# Side-chain changes in a minibinder against an Oscillatoriales protein

The target is a reverse transcriptase N-terminal domain-containing protein from Oscillatoriales.

Target sequence: MNMPKSDSIENTEGWRSINWRQVEKYVFKLQKRIYAASRCGDIKRVRKLQQTLMRSWSNRVLAVRRVTQDKALN

Starting binder sequence: QRLSPEERERARKIALIFRIISSNERFVLAEASGQPERAERARRAIRRYAERFERSGRPPTPEETRFLERLLRSIA

Here is the predicted structure of the unmutated complex.
Amino acid sequence: MNMPKSDSIENTEGWRSINWRQVEKYVFKLQKRIYAASRCGDIKRVRKLQQTLMRSWSNRVLAVRRVTQDKALN
Amino acid sequence: QRLSPEERERARKIALIFRIISSNERFVLAEASGQPERAERARRAIRRYAERFERSGRPPTPEETRFLERLLRSIA
């Protein structure tokens, strides 16, 4: 997934230009992989995927949206 | 282009929450990798951004308050 050039979302253009469908798709895909690994008992894979999810830019911007309750999104 | 007061406050809130979340990731990674100096720098950054968030503009919403309280407790 192509991320904005800046790690910051300080300006309105950066925040408003986020492709929320792609962000949600990426996070959902990782969550499904975590669930599948958990059902298989693959603990090392669960931990690795959880770290990947936690570090992802996509998960961060979703968390910001959730906390700030930005109704302008989607 | 000129943002309204409400738009400026919204942008500021979003940016601060993003910085808090990013700093918390650095804190968690530093703790997991046994890097206490980095963990402390991240903890201080989180506290500074949270203080700024609480003093800026309008009071935090209930969701924002819950987020900050839980996060600040987790790094204590």

All structures and binding effects described here are computed rather than measured.

## 1. I17L+E54L

Binder Ile17, in helix 1, lies against target Val64, Val67 and Thr68, while Glu54, in helix 2, makes no lasting contact. The I17L+E54L mutation is predicted to boost affinity, and this mutant becomes the parent.

Leu17 keeps the target's valines but leaves Thr68, and Leu54 stays off the interface. Elsewhere, binder Ala11 reaches target Thr12, and binder Glu25 loses its salt bridge to target Arg60. Leucine favors helices and may stabilize the binder, but the contacts do not explain the gain.

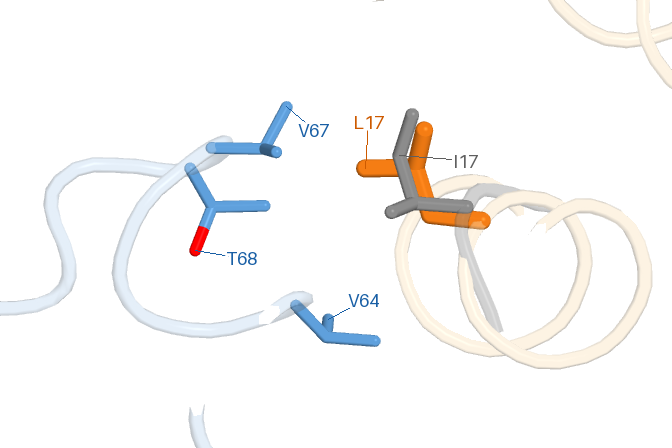
I17L beside target Val64, Val67 and Thr68, with the old side chain gray, the new one orange and target residues blue. In every panel, a dashed line is a polar contact in that particular model; the text follows the consensus of the predictions, so the two can differ.

## 2. L3S+E25A+L29Q

Binder Leu3, in a loop, contacts target Thr12. In helix 1, Glu25 meets target Met54 and Arg55, and Leu29 meets these and Gln51. Under L3S+E25A+L29Q, predicted affinity moves upward, and all three changes are carried forward.

Ser3 only grazes target Thr12, Ala25 retains Met54, and Gln29 brushes Arg55. Binder Arg10 also loses its salt bridge to target Asp70. Since contact shrinks, the benefit may lie elsewhere, perhaps in removing a charge beside the nonpolar target Met54.

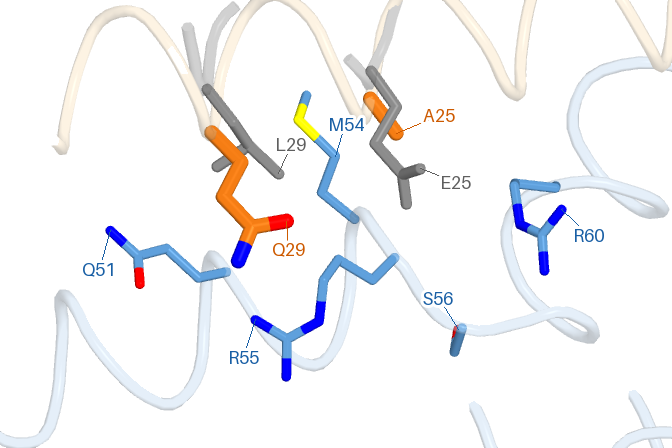
E25A and L29Q with target Gln51, Met54, Arg55, Ser56 and Arg60.

## 3. I14W+E63N

Binder Ile14, in helix 1, touches target Trp15, and Glu63, in helix 3, touches target Val67. The computed annotation for I14W+E63N is affinity-enhancing, making this the new parent.

Trp14 spans target Trp15, Val64, Asp70, Ala72 and Leu73. Asn63 hydrogen-bonds to the target backbone at Arg66 and Val67 and rests against Gln69. Binder Phe18 and Glu64 also gain target Trp15 and Thr68, respectively. The broad indole probably buries more nonpolar surface, while the amide suits exposed backbone, though their contributions cannot be separated.

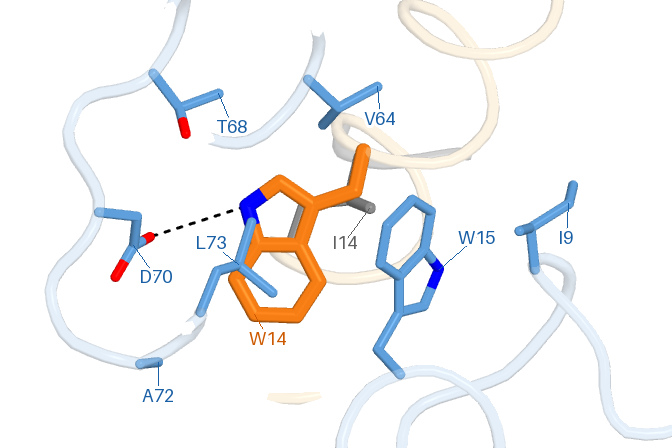
I14W among target Ile9, Trp15, Val64, Thr68, Asp70, Ala72 and Leu73.

## 4. F18Y+F67H

Binder Phe18, in helix 1, sits among target Ile9, Trp15, Trp57, Arg60 and Val61. Phe67, in helix 3, covers target Val67. For F18Y+F67H, the model predicts severely impaired binding, so the parent stays.

The binder shifts. Tyr18 hydrogen-bonds to target Ser6 and Arg60 but leaves Ile9 and Trp15, while His67 meets target Arg66 and Val67. Binder Trp14 loses target Asp70 and Ala72. Both new rings are more polar, and the hydrogen bonds apparently fail to repay the disturbed hydrophobic packing.

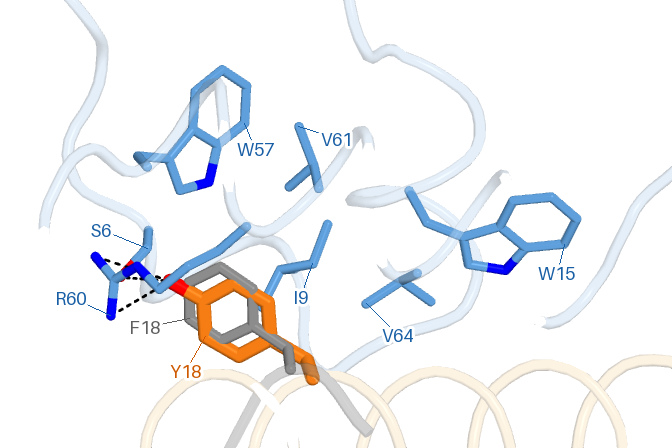
F18Y with target Ser6, Ile9, Trp15, Trp57, Arg60, Val61 and Val64.

## 5. A15I+F67M

Binder Ala15, in helix 1, adjoins target Ile9, and binder Phe67 contacts target Val67. The A15I+F67M mutation is expected to compromise affinity and is not kept.

Ile15 meets target Glu10 and Asn11 instead, while Met67 preserves the valine contact. Binder Trp14 trades target Asp70 and Ala72 for Ile9 and Val61. A branched side chain may crowd the target loop, although losing the ring at binder position 67 could also matter.

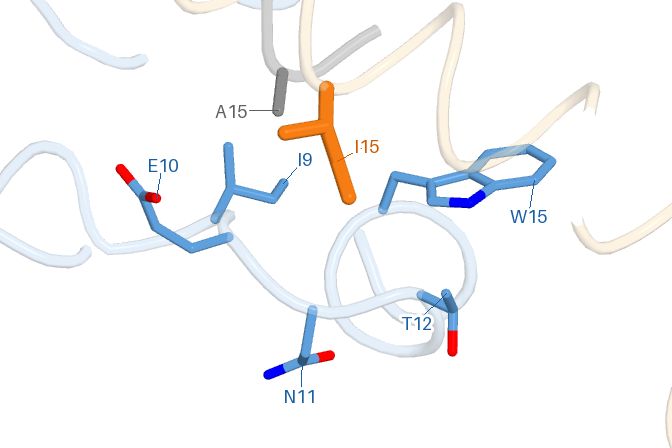
A15I beside target Ile9, Glu10, Asn11, Thr12 and Trp15.

## 6. F18A+R19M

Binder Phe18 occupies the hydrophobic site around target Trp15 and Trp57, and its neighbor Arg19 forms a salt bridge with target Glu10. Under F18A+R19M, computed affinity moves sharply downward, and the parent is retained.

The model cannot place this mutant reliably, so its contacts are unknown. Removing a large ring and a charge pair together plausibly leaves too little to anchor helix 1.

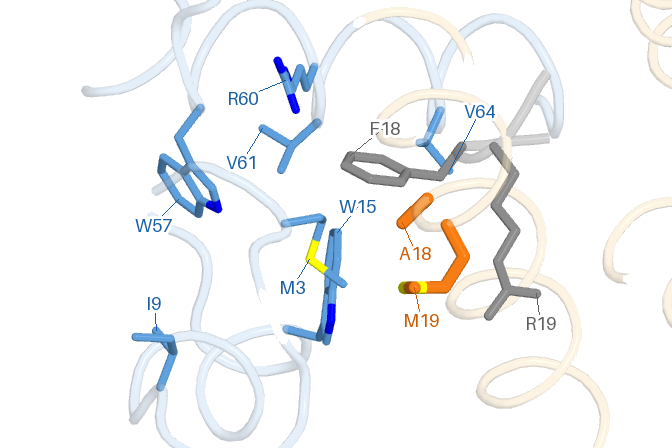
F18A and R19M with target Met3, Ile9, Trp15, Trp57, Arg60, Val61 and Val64.

## 7. E7W+A11Q+F18L

In helix 1, binder Glu7 forms a salt bridge with target Arg16 and a backbone hydrogen bond with Thr12. Ala11 touches target Asn11, and Phe18 lies against target Trp15 and Trp57. The prediction marks E7W+A11Q+F18L as strongly affinity-reducing, and it is discarded.

In a shifted pose, Trp7 skims target Trp15 and Arg16, and Gln11 meets Thr12 and Trp15. Leu18 contacts target Ser6, Glu10, Arg60 and Val64 but neither tryptophan. Binder Trp14 loses the target loop at Asp70, Ala72 and Leu73. Leucine may be a poor match for the aromatic site, though the other changes could share the blame.

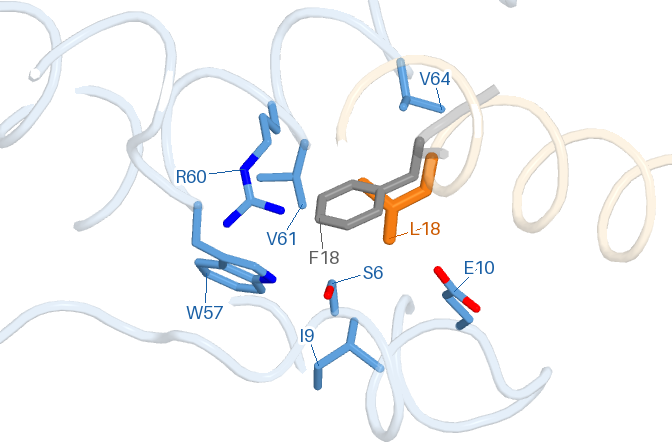
F18L with target Ser6, Ile9, Glu10, Trp57, Arg60, Val61 and Val64.

## 8. A11N+I21N

Binder Ala11 adjoins target Asn11, while Ile21, also in helix 1, rests on target Arg60, Ala63 and Val64. Modelled binding is greatly impaired for A11N+I21N, leaving the parent in place.

The new asparagines hydrogen-bond to the target backbone, position 11 at Thr12 and position 21 at Arg60. However, the nonpolar contacts of binder position 21 disappear, and Trp14 moves from the target's Asp70 loop toward Ile9, Val61 and Thr68. Asparagine is polar and a poor helix former, and either property could be costly here.

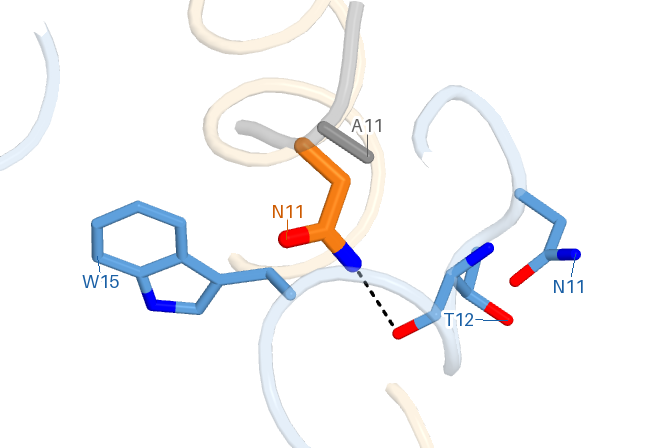
A11N near target Asn11, Thr12 and Trp15.

## 9. R8E+I21V

Binder Arg8, in helix 1, only brushes target Thr12, whereas Ile21 contacts target Arg60, Ala63 and Val64. The R8E+I21V mutation is predicted to spare affinity, and the parent is unchanged.

Glu8 remains peripheral, which probably explains why charge reversal is tolerated. Val21 loses target Val64 but keeps Arg60 and Ala63, so a smaller aliphatic side chain seems sufficient.

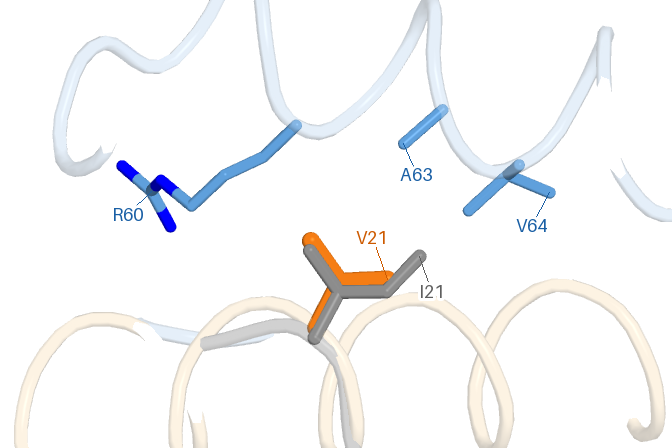
I21V against target Arg60, Ala63 and Val64.

## 10. E7N+R8H

Binder Glu7 pairs with target Arg16 and makes a backbone hydrogen bond with Thr12, which binder Arg8 grazes. Under E7N+R8H, expected affinity hardly moves, and neither change is adopted.

Asn7 keeps the backbone bond without the salt bridge, and His8 has no persistent contact. The charge pair appears dispensable, perhaps because water competes for it.

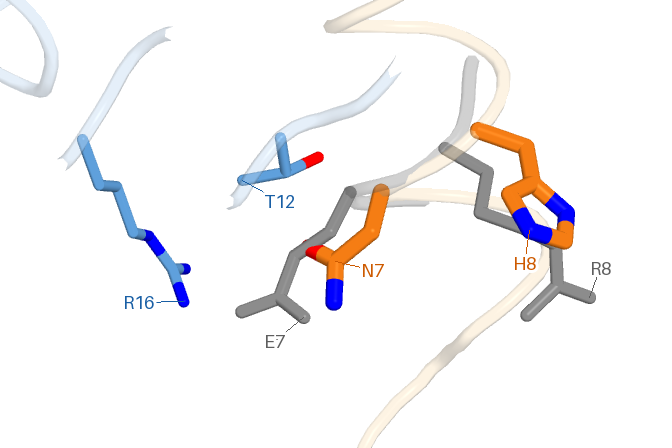
E7N and R8H near target Thr12 and Arg16.

## 11. W14A+L17A+R43L

Binder Trp14 reaches from target Trp15 and Val64 to the Asp70 loop, and Leu17 covers target Val64 and Val67. Arg43, in helix 2, has no stable contact. The computed annotation for W14A+L17A+R43L is strongly affinity-reducing, so the parent stands.

No dependable arrangement of the complex emerges. The two alanines remove much of the hydrophobic face of helix 1, a likelier cause than the change away from the interface.

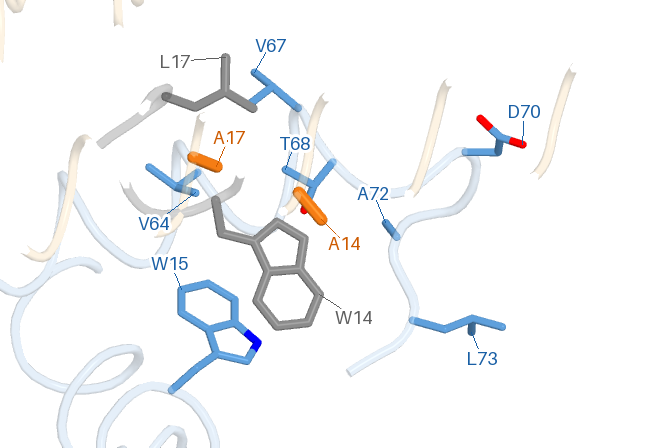
W14A and L17A with target Trp15, Val64, Val67, Thr68, Asp70, Ala72 and Leu73.

## 12. I21L+A32S

Binder Ile21 lies on target Arg60, Ala63 and Val64, and Ala32, further along helix 1, just reaches target Gln51. For I21L+A32S, the model predicts essentially unaltered binding, and the parent is kept.

Like valine, Leu21 retains only target Arg60 and Ala63, suggesting that nonpolar character matters more than exact shape. Ser32 adds a hydrogen bond to target Gln51, with no evident net benefit.

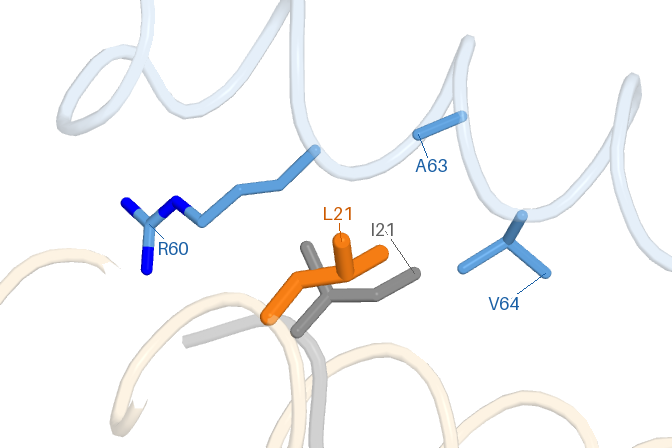
I21L against target Arg60, Ala63 and Val64.

## 13. R10M+Q29L

In helix 1, binder Arg10 lightly touches target Asp70, and Gln29 skims target Gln51 and Arg55. The R10M+Q29L mutation should, by prediction, leave affinity much as it is, and it is not carried forward.

Met10 stays marginal, while the restored Leu29 sits more firmly against target Gln51 and Arg55. Nonpolar contact with these flexible, polar side chains probably earns little.

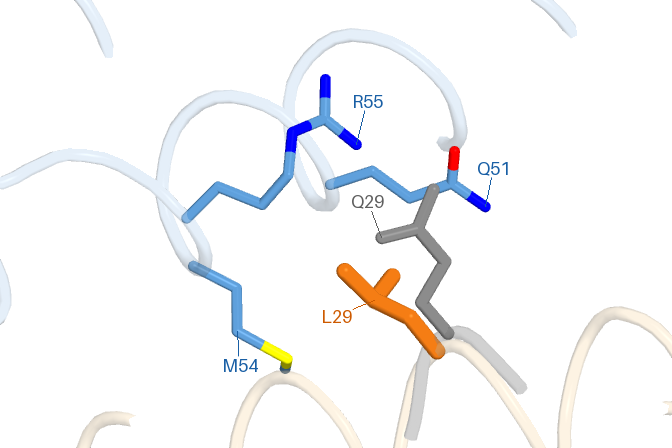
Q29L beside target Gln51, Met54 and Arg55.

## 14. R8Y+A11Y

Binder Arg8 grazes target Thr12, and binder Ala11 contacts target Asn11. Under R8Y+A11Y, predicted affinity moves downward, and the parent remains.

Tyr8 is still peripheral, but Tyr11 spreads over target Thr12, Trp15 and Arg16. Target Thr68 loses binder Glu64 and gains Trp14. Because position 8 tolerates other changes, crowding at binder position 11 is the likelier cause. Glutamine and asparagine there also accompanied predicted losses.

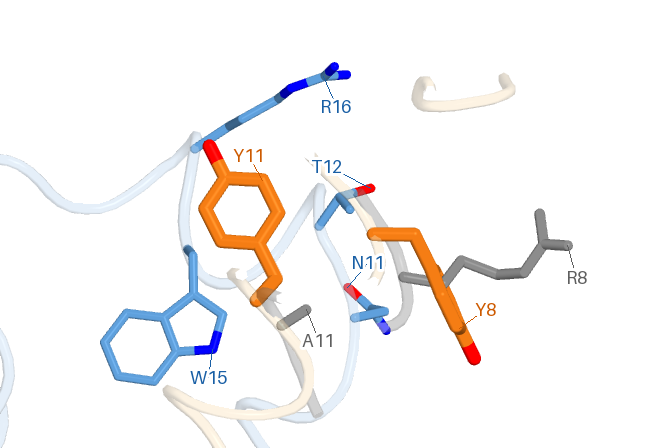
A11Y and R8Y with target Asn11, Thr12, Trp15 and Arg16.

## 15. W14A+Q29Y+N63E

Binder Trp14 bridges target Trp15, Val64 and the Asp70 loop, and Gln29 brushes target Gln51 and Arg55. Asn63 bonds to the target backbone at Arg66 and Val67. The model classes W14A+Q29Y+N63E as strongly affinity-reducing, and it is set aside.

The binder docks differently. Ala14 retains only target Trp15 and Val64, and Glu63 moves to target Trp20. Tyr29 meets target Ile43, Val46, Arg47 and Gln50, hydrogen-bonding to Arg47. Losing both the indole and the amide probably releases the original pose, although tyrosine may also favor the alternative.

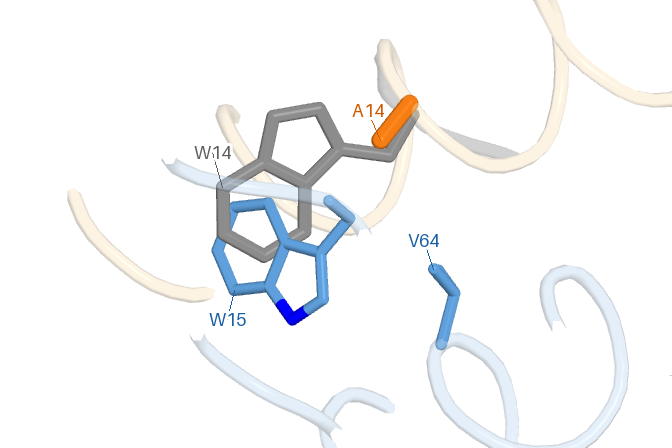
W14A with target Trp15 and Val64, the old binder laid onto the new pose.

## 16. S22T+V28T+E64Q

In helix 1, binder Ser22 hydrogen-bonds to target Arg60, and Val28 touches target Met54. Glu64, in helix 3, contacts target Val67 and Thr68. Modelled binding is impaired for S22T+V28T+E64Q, so the parent stays.

Thr22 keeps its hydrogen bond, Thr28 still meets target Met54, and Gln64 hydrogen-bonds to target Thr68. Binder Asn63 gains a bond to the target's Gln69 backbone, but Trp14 exchanges target Asp70, Ala72 and Leu73 for Thr68. That displacement may outweigh the new bonds, though no single change can be blamed.

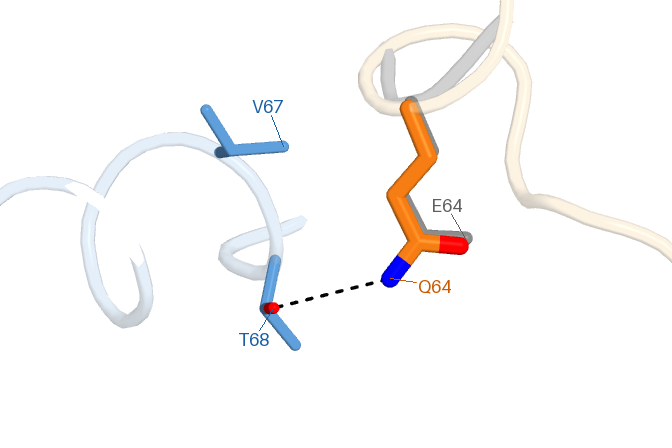
E64Q beside target Val67 and Thr68.

## The best design and what the predictions favor

The best design is mutant 3, which carries L3S+I14W+I17L+E25A+L29Q+E54L+E63N. It has a confidently modelled interface and is predicted to bind far better than the starting binder.

Final binder sequence: QRSSPEERERARKWALLFRIISSNARFVQAEASGQPERAERARRAIRRYAERFLRSGRPPTPNETRFLERLLRSIA

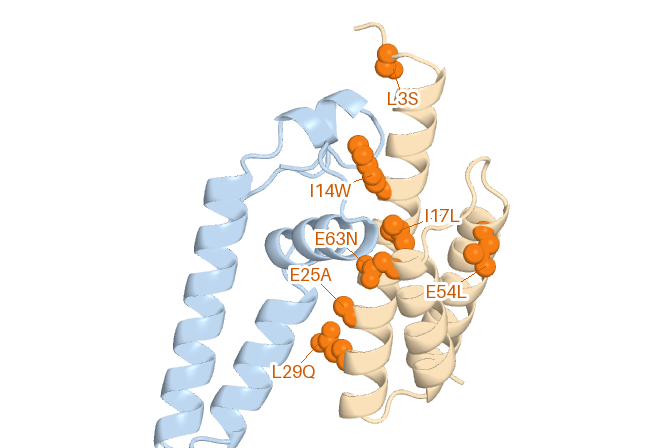
The whole final complex, with the target pale blue, the binder pale orange and side chains that differ from the start as orange spheres.

The predictions favor a hydrophobic face on binder helix 1, although every mutant combines changes and individual roles are inferred. Binder position 14 suits a tryptophan reaching from target Trp15 to Ala72 and Leu73, and position 18 a phenylalanine among target Ile9, Trp15, Trp57 and Val61. Leucine serves at binder position 17, against target Val64 and Val67, while position 21 accepts isoleucine, valine or leucine.

Around this core, the favored binder has small alanines at 11 and 15, an asparagine at 63 for the target backbone, and a phenylalanine at 67 over target Val67. It also keeps Arg19 and Ser22 as partners for target Glu10 and Arg60. Binder positions 7, 8, 10, 29 and 32 tolerate some variation.

The predictions disfavor shrinking the aromatic anchors, making the core polar, or adding bulk beside the target loop from Ile9 to Thr12. Extra hydrogen bonds do not appear to compensate when binder Trp14 is drawn away from the target's Asp70 loop.